Mutational series of an antibody Fv against a Rhizobiaceae beta/gamma crystallin 'Greek key' domain-containing protein

Target sequence: MKKTALLLSFALIASPAMAISRYNSQSMTCQSARAAIHNEGAVIFRYPSKRVPGMALYDRYVRNSRFCDGNKYAEWTRIPTKDNPSCRVLNCQNIDNLDGMILVPDNSL

Starting Fv sequence: VH: QVQLVQSGAEVKKPGASVKVSCKAFGYNFIRSEIHWVRQAPGQGLEWVGWINPKTGDTNYAQKFQGRVTMTRDTSISTAYMELSRLRSDDTAVYYCARMMLSTNYFDIWGQGTMVTVSS VL: DIQMTQSPSSVSASVGDRVTIACRASESVDNELNWYQQRPGKAPQLLIYAASKLQSGVPSRFSGSGSGTDFTLTINSLQPEDFATYYCQQDYSSTLTFGGGTKLEIK

The site on the crystallin-domain target centred on strand residues Tyr73, Glu75, Trp76, Arg78 and Arg88, with Arg34 and Asn97 in helices and Lys50, Asn84, Pro85 and Asn107 in loops. The starting heavy chain engaged mainly the strands, while the light chain met target Arg34 and Pro85. Residues were numbered sequentially along each chain, not by an antibody scheme.

All structures and mutational effects were obtained by computation, and none was measured experimentally. Each candidate was built on and compared with the template, the best design up to that point.

(1) After heavy-chain Arg31Pro, the Fv was predicted to bind far more loosely. This CDR-H1 arginine had formed a salt bridge with target Glu75 and rested against Asn97, whereas the mutant could not be placed reliably on the target. Proline removed the charge and restricted the backbone, and may thereby have distorted the loop.

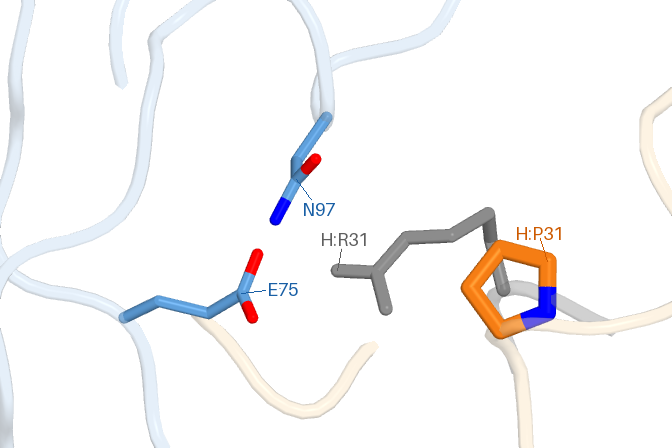
Heavy-chain Arg31Pro overlaid on the template pose, with the old side chain in gray, the new one in orange and target Glu75 and Asn97 in blue. In every panel, a dashed line is a polar contact in that particular model; the description keeps to bonds found in a majority of the models.

(2) With heavy-chain Met99Gly, predicted binding weakened sharply. The methionine, at the base of CDR-H3, had only grazed target Arg88, yet no dependable binding mode emerged without it. So slight a contact did not explain the loss, and the side chain may instead have supported the loop from within.

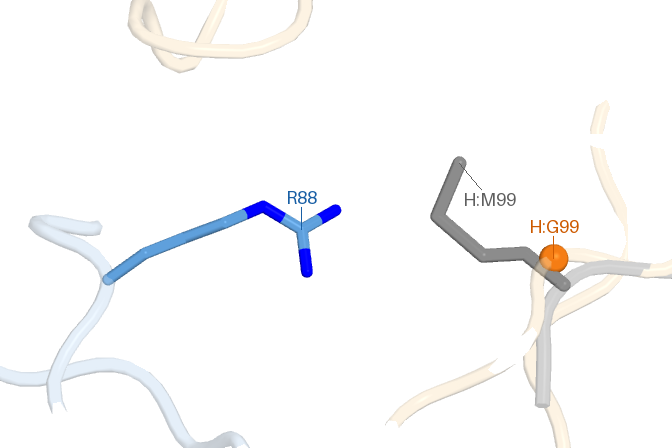
Heavy-chain Met99Gly overlaid on the template pose, with target Arg88.

(3) Heavy-chain Leu101Phe improved computed binding over the template and was carried forward. Both CDR-H3 residues lay against target Glu75 and shared a main-chain hydrogen bond with Trp76. As the partners were unchanged, the gain perhaps came from the broad, flat ring covering the strand surface more fully than a branched side chain.

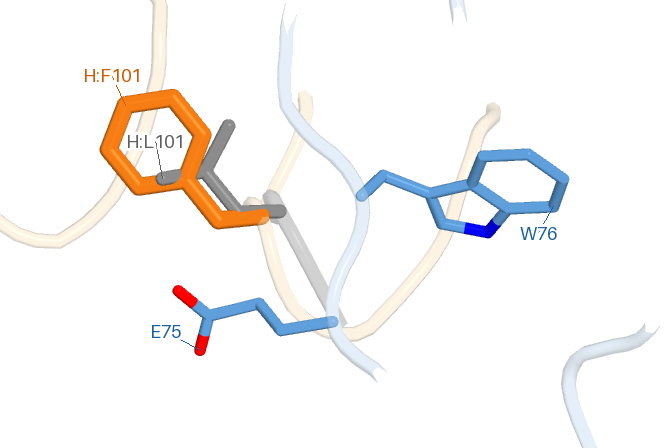
Heavy-chain Leu101Phe beside target Glu75 and Trp76.

(4) The heavy-chain Phe101Tyr candidate underperformed the template in predicted binding. Tyrosine preserved the packing against target Glu75 and the main-chain bond to Trp76, so the contacts did not account for the decline. Its hydroxyl may have been costly to remove from water without a new hydrogen-bond partner.

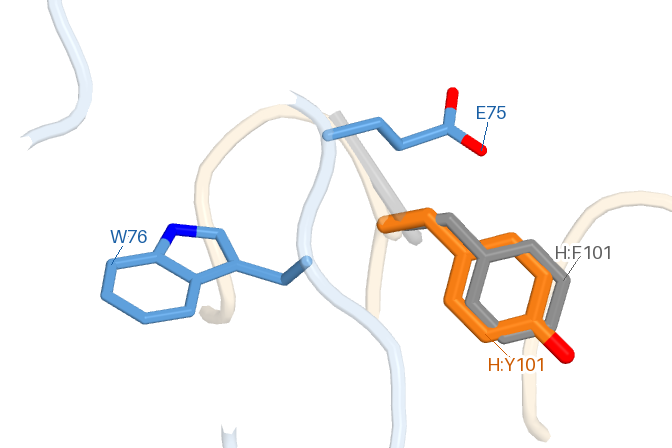
Heavy-chain Phe101Tyr with target Glu75 and Trp76.

(5) Introduced into the template, light-chain Glu32Val produced no net change in modelled binding and was not retained. The CDR-L1 glutamate had packed and formed a salt bridge with target Arg34, which valine scarcely reached. That ion pair apparently contributed little overall, as can happen when water competes for the charges.

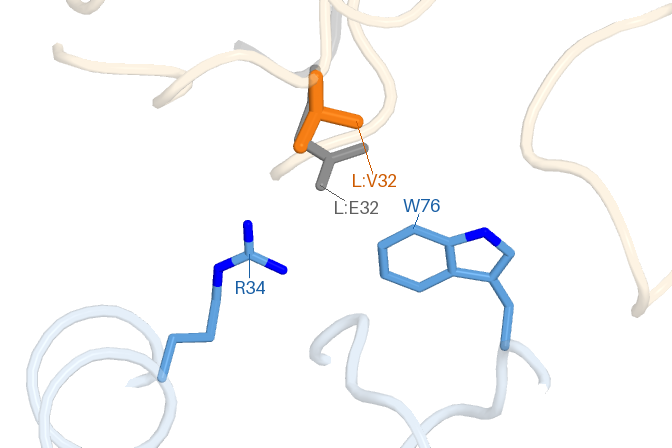
Light-chain Glu32Val with target Arg34 and Trp76.

(6) Predicted affinity for heavy-chain Thr103Asn was essentially unaltered, and threonine was kept. Either residue at this CDR-H3 position made only marginal contact with target Trp76 and Arg88, consistent with tolerance of a small polar substitute. Elsewhere, the backbone of light-chain Tyr92 lost its hydrogen bond to target Asn84 without evident cost.

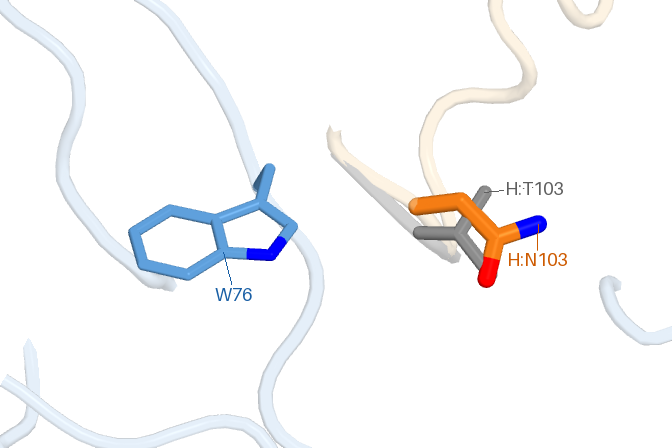
Heavy-chain Thr103Asn near target Trp76.

(7) After heavy-chain Ser102Gly, the Fv was expected to bind much more weakly. The CDR-H3 serine had sat against target Tyr73 and hydrogen-bonded through its backbone to Asn107, while the mutant's placement was uncertain. Glycine could in principle make the same bond, so lost packing or added loop flexibility seemed the likelier cause.

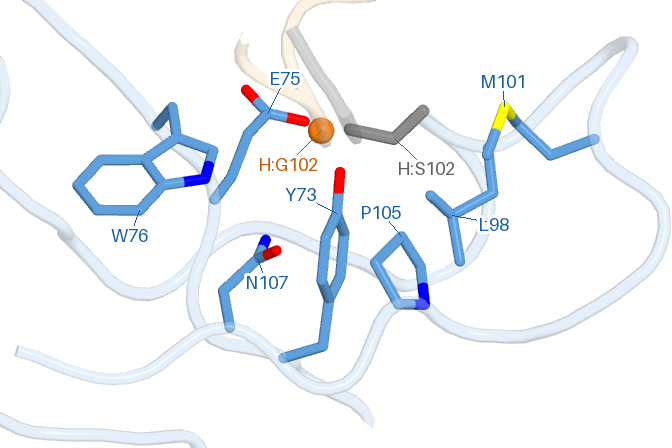
Heavy-chain Ser102Gly among target residues including Tyr73, Leu98 and Asn107.

(8) With heavy-chain Thr103Pro, computed binding fell steeply, and no trustworthy arrangement of the complex was obtained. Threonine had only brushed target Trp76 and Arg88, and asparagine had been tolerated in its place. The damage therefore probably arose in the CDR-H3 backbone, where proline would limit rotation and remove an amide hydrogen.

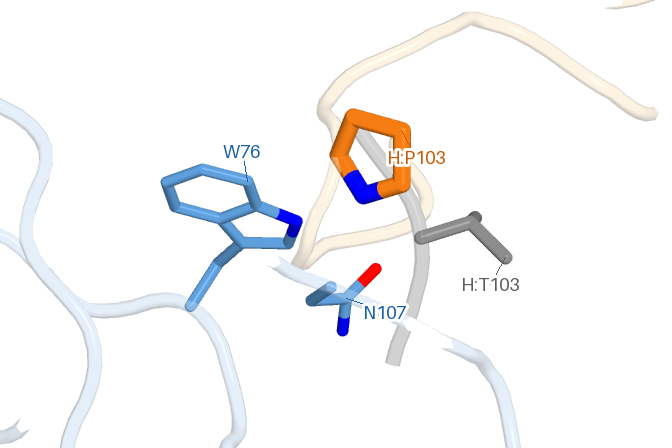
Heavy-chain Thr103Pro overlaid on the template pose, with target Trp76 and Asn107.

(9) Light-chain Asp91Gln strengthened predicted binding and became part of the template. Despite its complementary charge, the CDR-L3 aspartate had hardly engaged target Arg88. Glutamine packed against that arginine and hydrogen-bonded to it through its own backbone, suggesting that reach and fit mattered more here than charge.

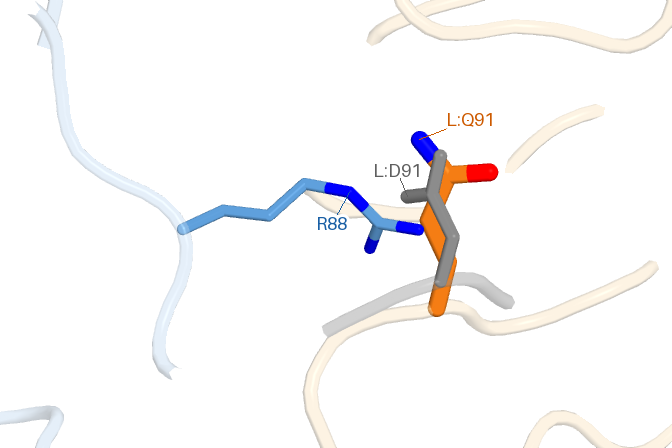
Light-chain Asp91Gln beside target Arg88.

(10) The light-chain Ser94Gln candidate paralleled the template in modelled binding and was set aside. In the template, this CDR-L3 serine lay at the fringe of target Asn84 and Ser86, whereas glutamine leaned on Pro85. The added packing may have been offset by the cost of ordering a longer side chain.

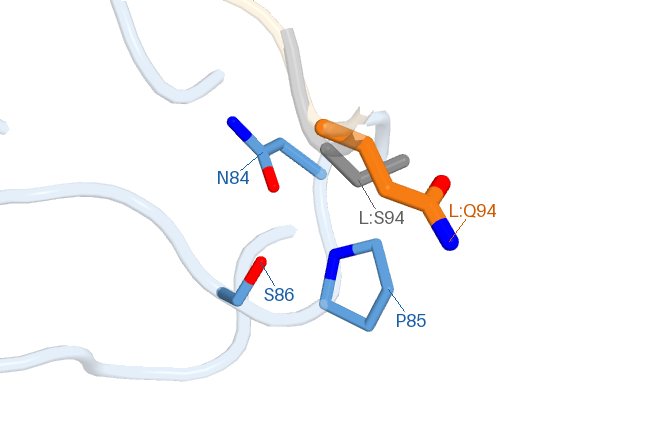
Light-chain Ser94Gln with target Asn84, Pro85 and Ser86.

(11) Introduced together, heavy-chain Arg31Tyr and light-chain Asn31Tyr produced no net change in predicted binding, and neither was kept. The heavy-chain tyrosine gave up the salt bridge to target Glu75 but lay against Asn97 and Asp99. The light-chain tyrosine, in CDR-L1, hydrogen-bonded to the backbone of target Ser108, where asparagine had made no lasting contact. Gains and losses may have cancelled, but the mutations were not examined separately.

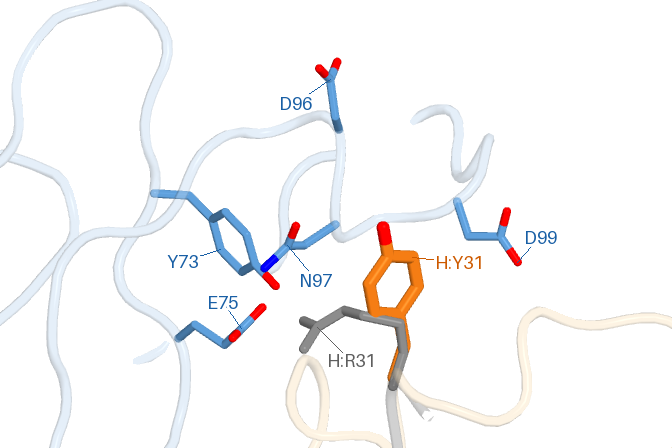
Heavy-chain Arg31Tyr with target residues including Glu75, Asn97 and Asp99.

(12) Predicted affinity for heavy-chain Ser102Asn was compromised. Asparagine maintained the contacts with target Tyr73 and Asn107 and also reached Leu98, while light-chain Tyr92 gained packing against target Arg34. These additions did not explain the decline. Taken with the glycine result, it suggested that serine was close to the size this position could accommodate without strain.

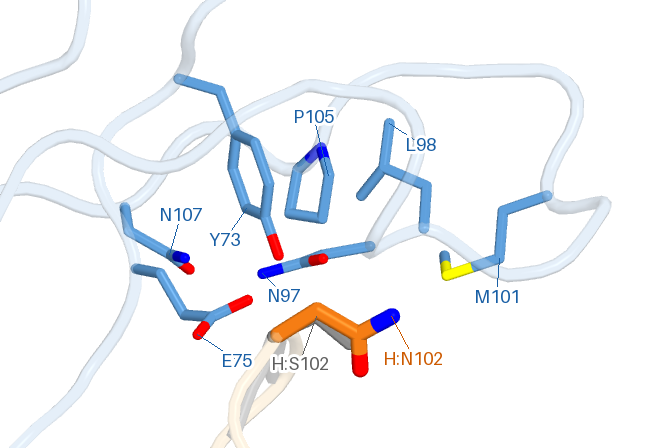
Heavy-chain Ser102Asn among target residues including Tyr73, Leu98 and Asn107.

(13) After the reversion heavy-chain Phe101Leu, the Fv was predicted to bind more loosely. Packing against target Glu75 and the main-chain bond to Trp76 again persisted. The advantage of phenylalanine thus held with light-chain Gln91 present, supporting the inference that its ring fitted this surface better.

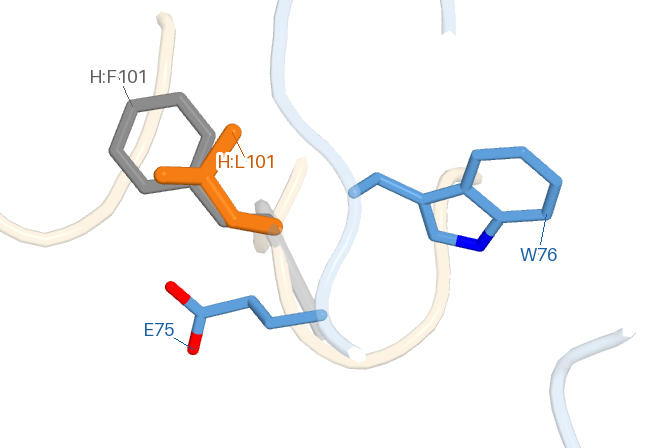
Heavy-chain Phe101Leu beside target Glu75 and Trp76.

(14) With light-chain Gln91Phe, modelled binding weakened. The packing and backbone hydrogen bond between glutamine and target Arg88 gave way to a glancing contact. Although aromatic rings can stack on arginine, this rigid side chain apparently could not settle where the flexible amide had.

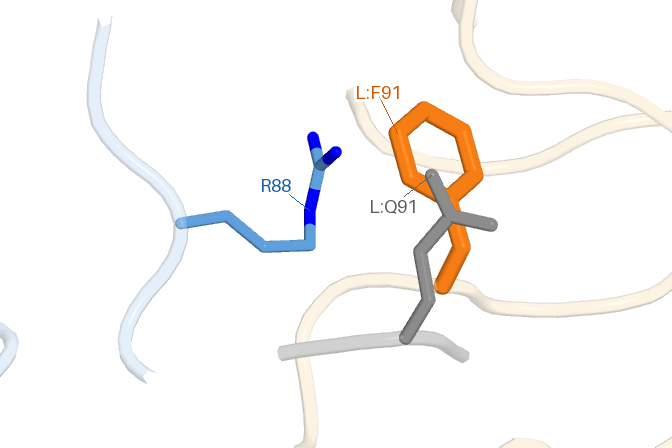
Light-chain Gln91Phe with target Arg88.

(15) Heavy-chain Glu33Asp worsened computed binding relative to the template. The CDR-H1 salt bridge to target Arg78 survived, but light-chain Gln91 lost its packing against target Arg88, while light-chain Tyr92 gained contact with target Cys30. Holding the ion pair with a side chain one methylene shorter may have shifted the Fv unfavourably.

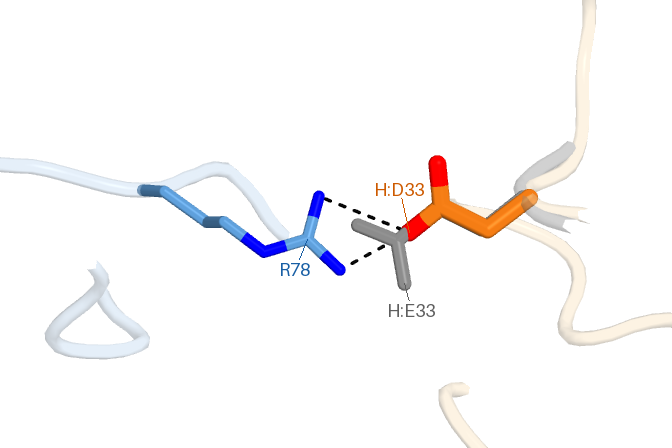
Heavy-chain Glu33Asp beside target Arg78.

(16) The light-chain Glu32Asp candidate matched the template in predicted binding, and glutamate was kept. Both acids formed a salt bridge with target Arg34. Shortening the side chain carried no evident penalty here, in keeping with the tolerance of valine at the same position.

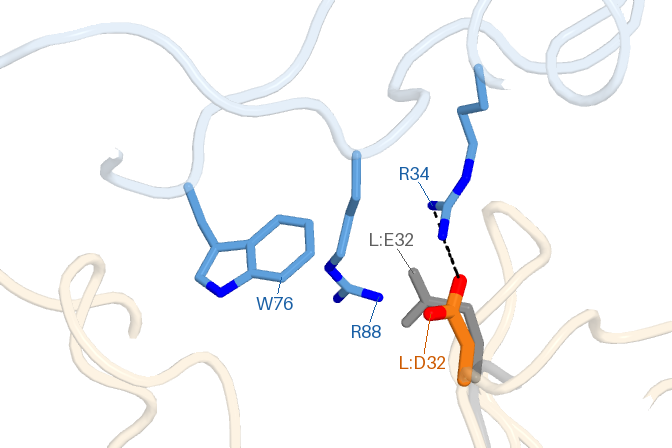
Light-chain Glu32Asp with target Arg34, Trp76 and Arg88.

(17) Introduced into the template, heavy-chain Asp57Glu and Phe101His produced a loss in expected binding. In CDR-H2, glutamate packed and formed a salt bridge with target Lys50, which aspartate had only skimmed. Histidine retained the contacts with target Glu75 and Trp76. Its smaller, more polar ring was a plausible cause, given the other results at heavy-chain position 101, although neither mutation was isolated.

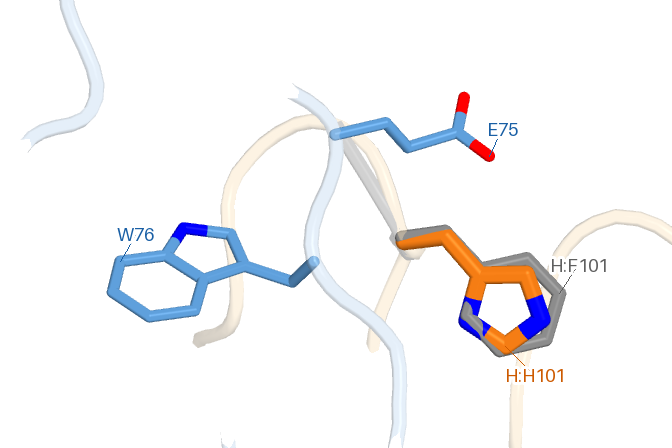
Heavy-chain Phe101His with target Glu75 and Trp76.

(18) Predicted affinity for light-chain Asp30Glu with light-chain Ser93Gly was improved, and both were retained. The CDR-L1 aspartate had lacked a stable target contact, whereas the longer glutamate lay along target Arg34 and formed a salt bridge with it. In CDR-L3, glycine remained as peripheral to target Asn84 as serine had been, while neighbouring light-chain Tyr92 gained packing against target Cys30. The new ion pair, an adjustment of CDR-L3, or both could have produced the gain.

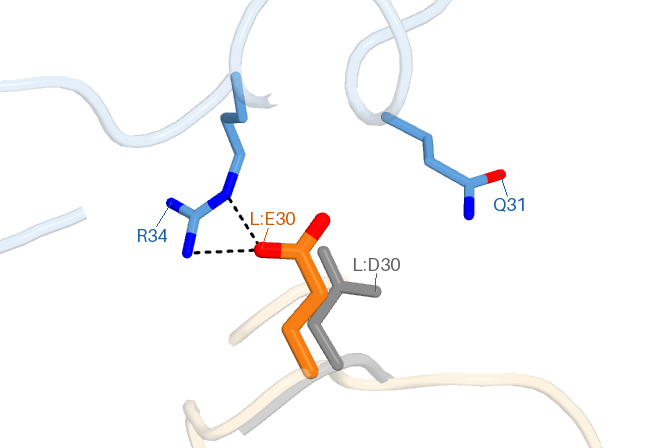
Light-chain Asp30Glu with target Gln31 and Arg34.

Candidate 18 was the best design overall, combining heavy-chain Leu101Phe with light-chain Asp30Glu, Asp91Gln and Ser93Gly. It was predicted to bind far better than the starting Fv, and its interface was modelled with confidence.

Final Fv sequence: VH: QVQLVQSGAEVKKPGASVKVSCKAFGYNFIRSEIHWVRQAPGQGLEWVGWINPKTGDTNYAQKFQGRVTMTRDTSISTAYMELSRLRSDDTAVYYCARMMFSTNYFDIWGQGTMVTVSS VL: DIQMTQSPSSVSASVGDRVTIACRASESVENELNWYQQRPGKAPQLLIYAASKLQSGVPSRFSGSGSGTDFTLTINSLQPEDFATYYCQQQYGSTLTFGGGTKLEIK

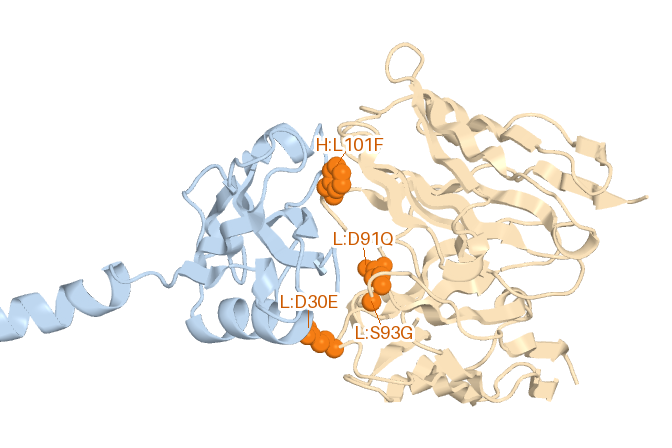
The final complex, with the target in pale blue, the Fv in pale orange and side chains differing from the start as orange spheres.

Taken together, the predictions favoured a CDR-H3 fitted closely to the target strands. Heavy-chain position 101 was best served by a nonpolar aromatic ring over target Glu75, with its main chain bonded to Trp76. Serine suited heavy-chain position 102, beside target Tyr73, better than either glycine or asparagine. Heavy-chain Asn104, against target Trp76 and Arg88, and heavy-chain Trp50, against target Arg78, also carried the interface but were never varied.

Around this core, the models favoured side chains long enough to meet the target's basic residues. Glutamate was preferred at heavy-chain position 33, which in the final complex bridged to target Arg78 and Arg88. Light-chain Glu30, tested only alongside Gly93, joined the more permissive light-chain Glu32 at target Arg34, and heavy-chain Asp57 paired with target Lys50. Glutamine outranked aspartate and phenylalanine at light-chain position 91, although its contact with target Arg88 was not prominent in the final model. Light-chain Tyr92 and Ser94 covered target Cys30, Gln31, Asn84 and Pro85, while heavy-chain Arg31 paired with target Glu75.

The predictions argued most strongly against proline at heavy-chain positions 31 and 103 and glycine at heavy-chain positions 99 and 102, and less strongly against leucine or tyrosine at heavy-chain position 101. They favoured preserving the residues likely to shape the heavy-chain loops, even those that scarcely met the target.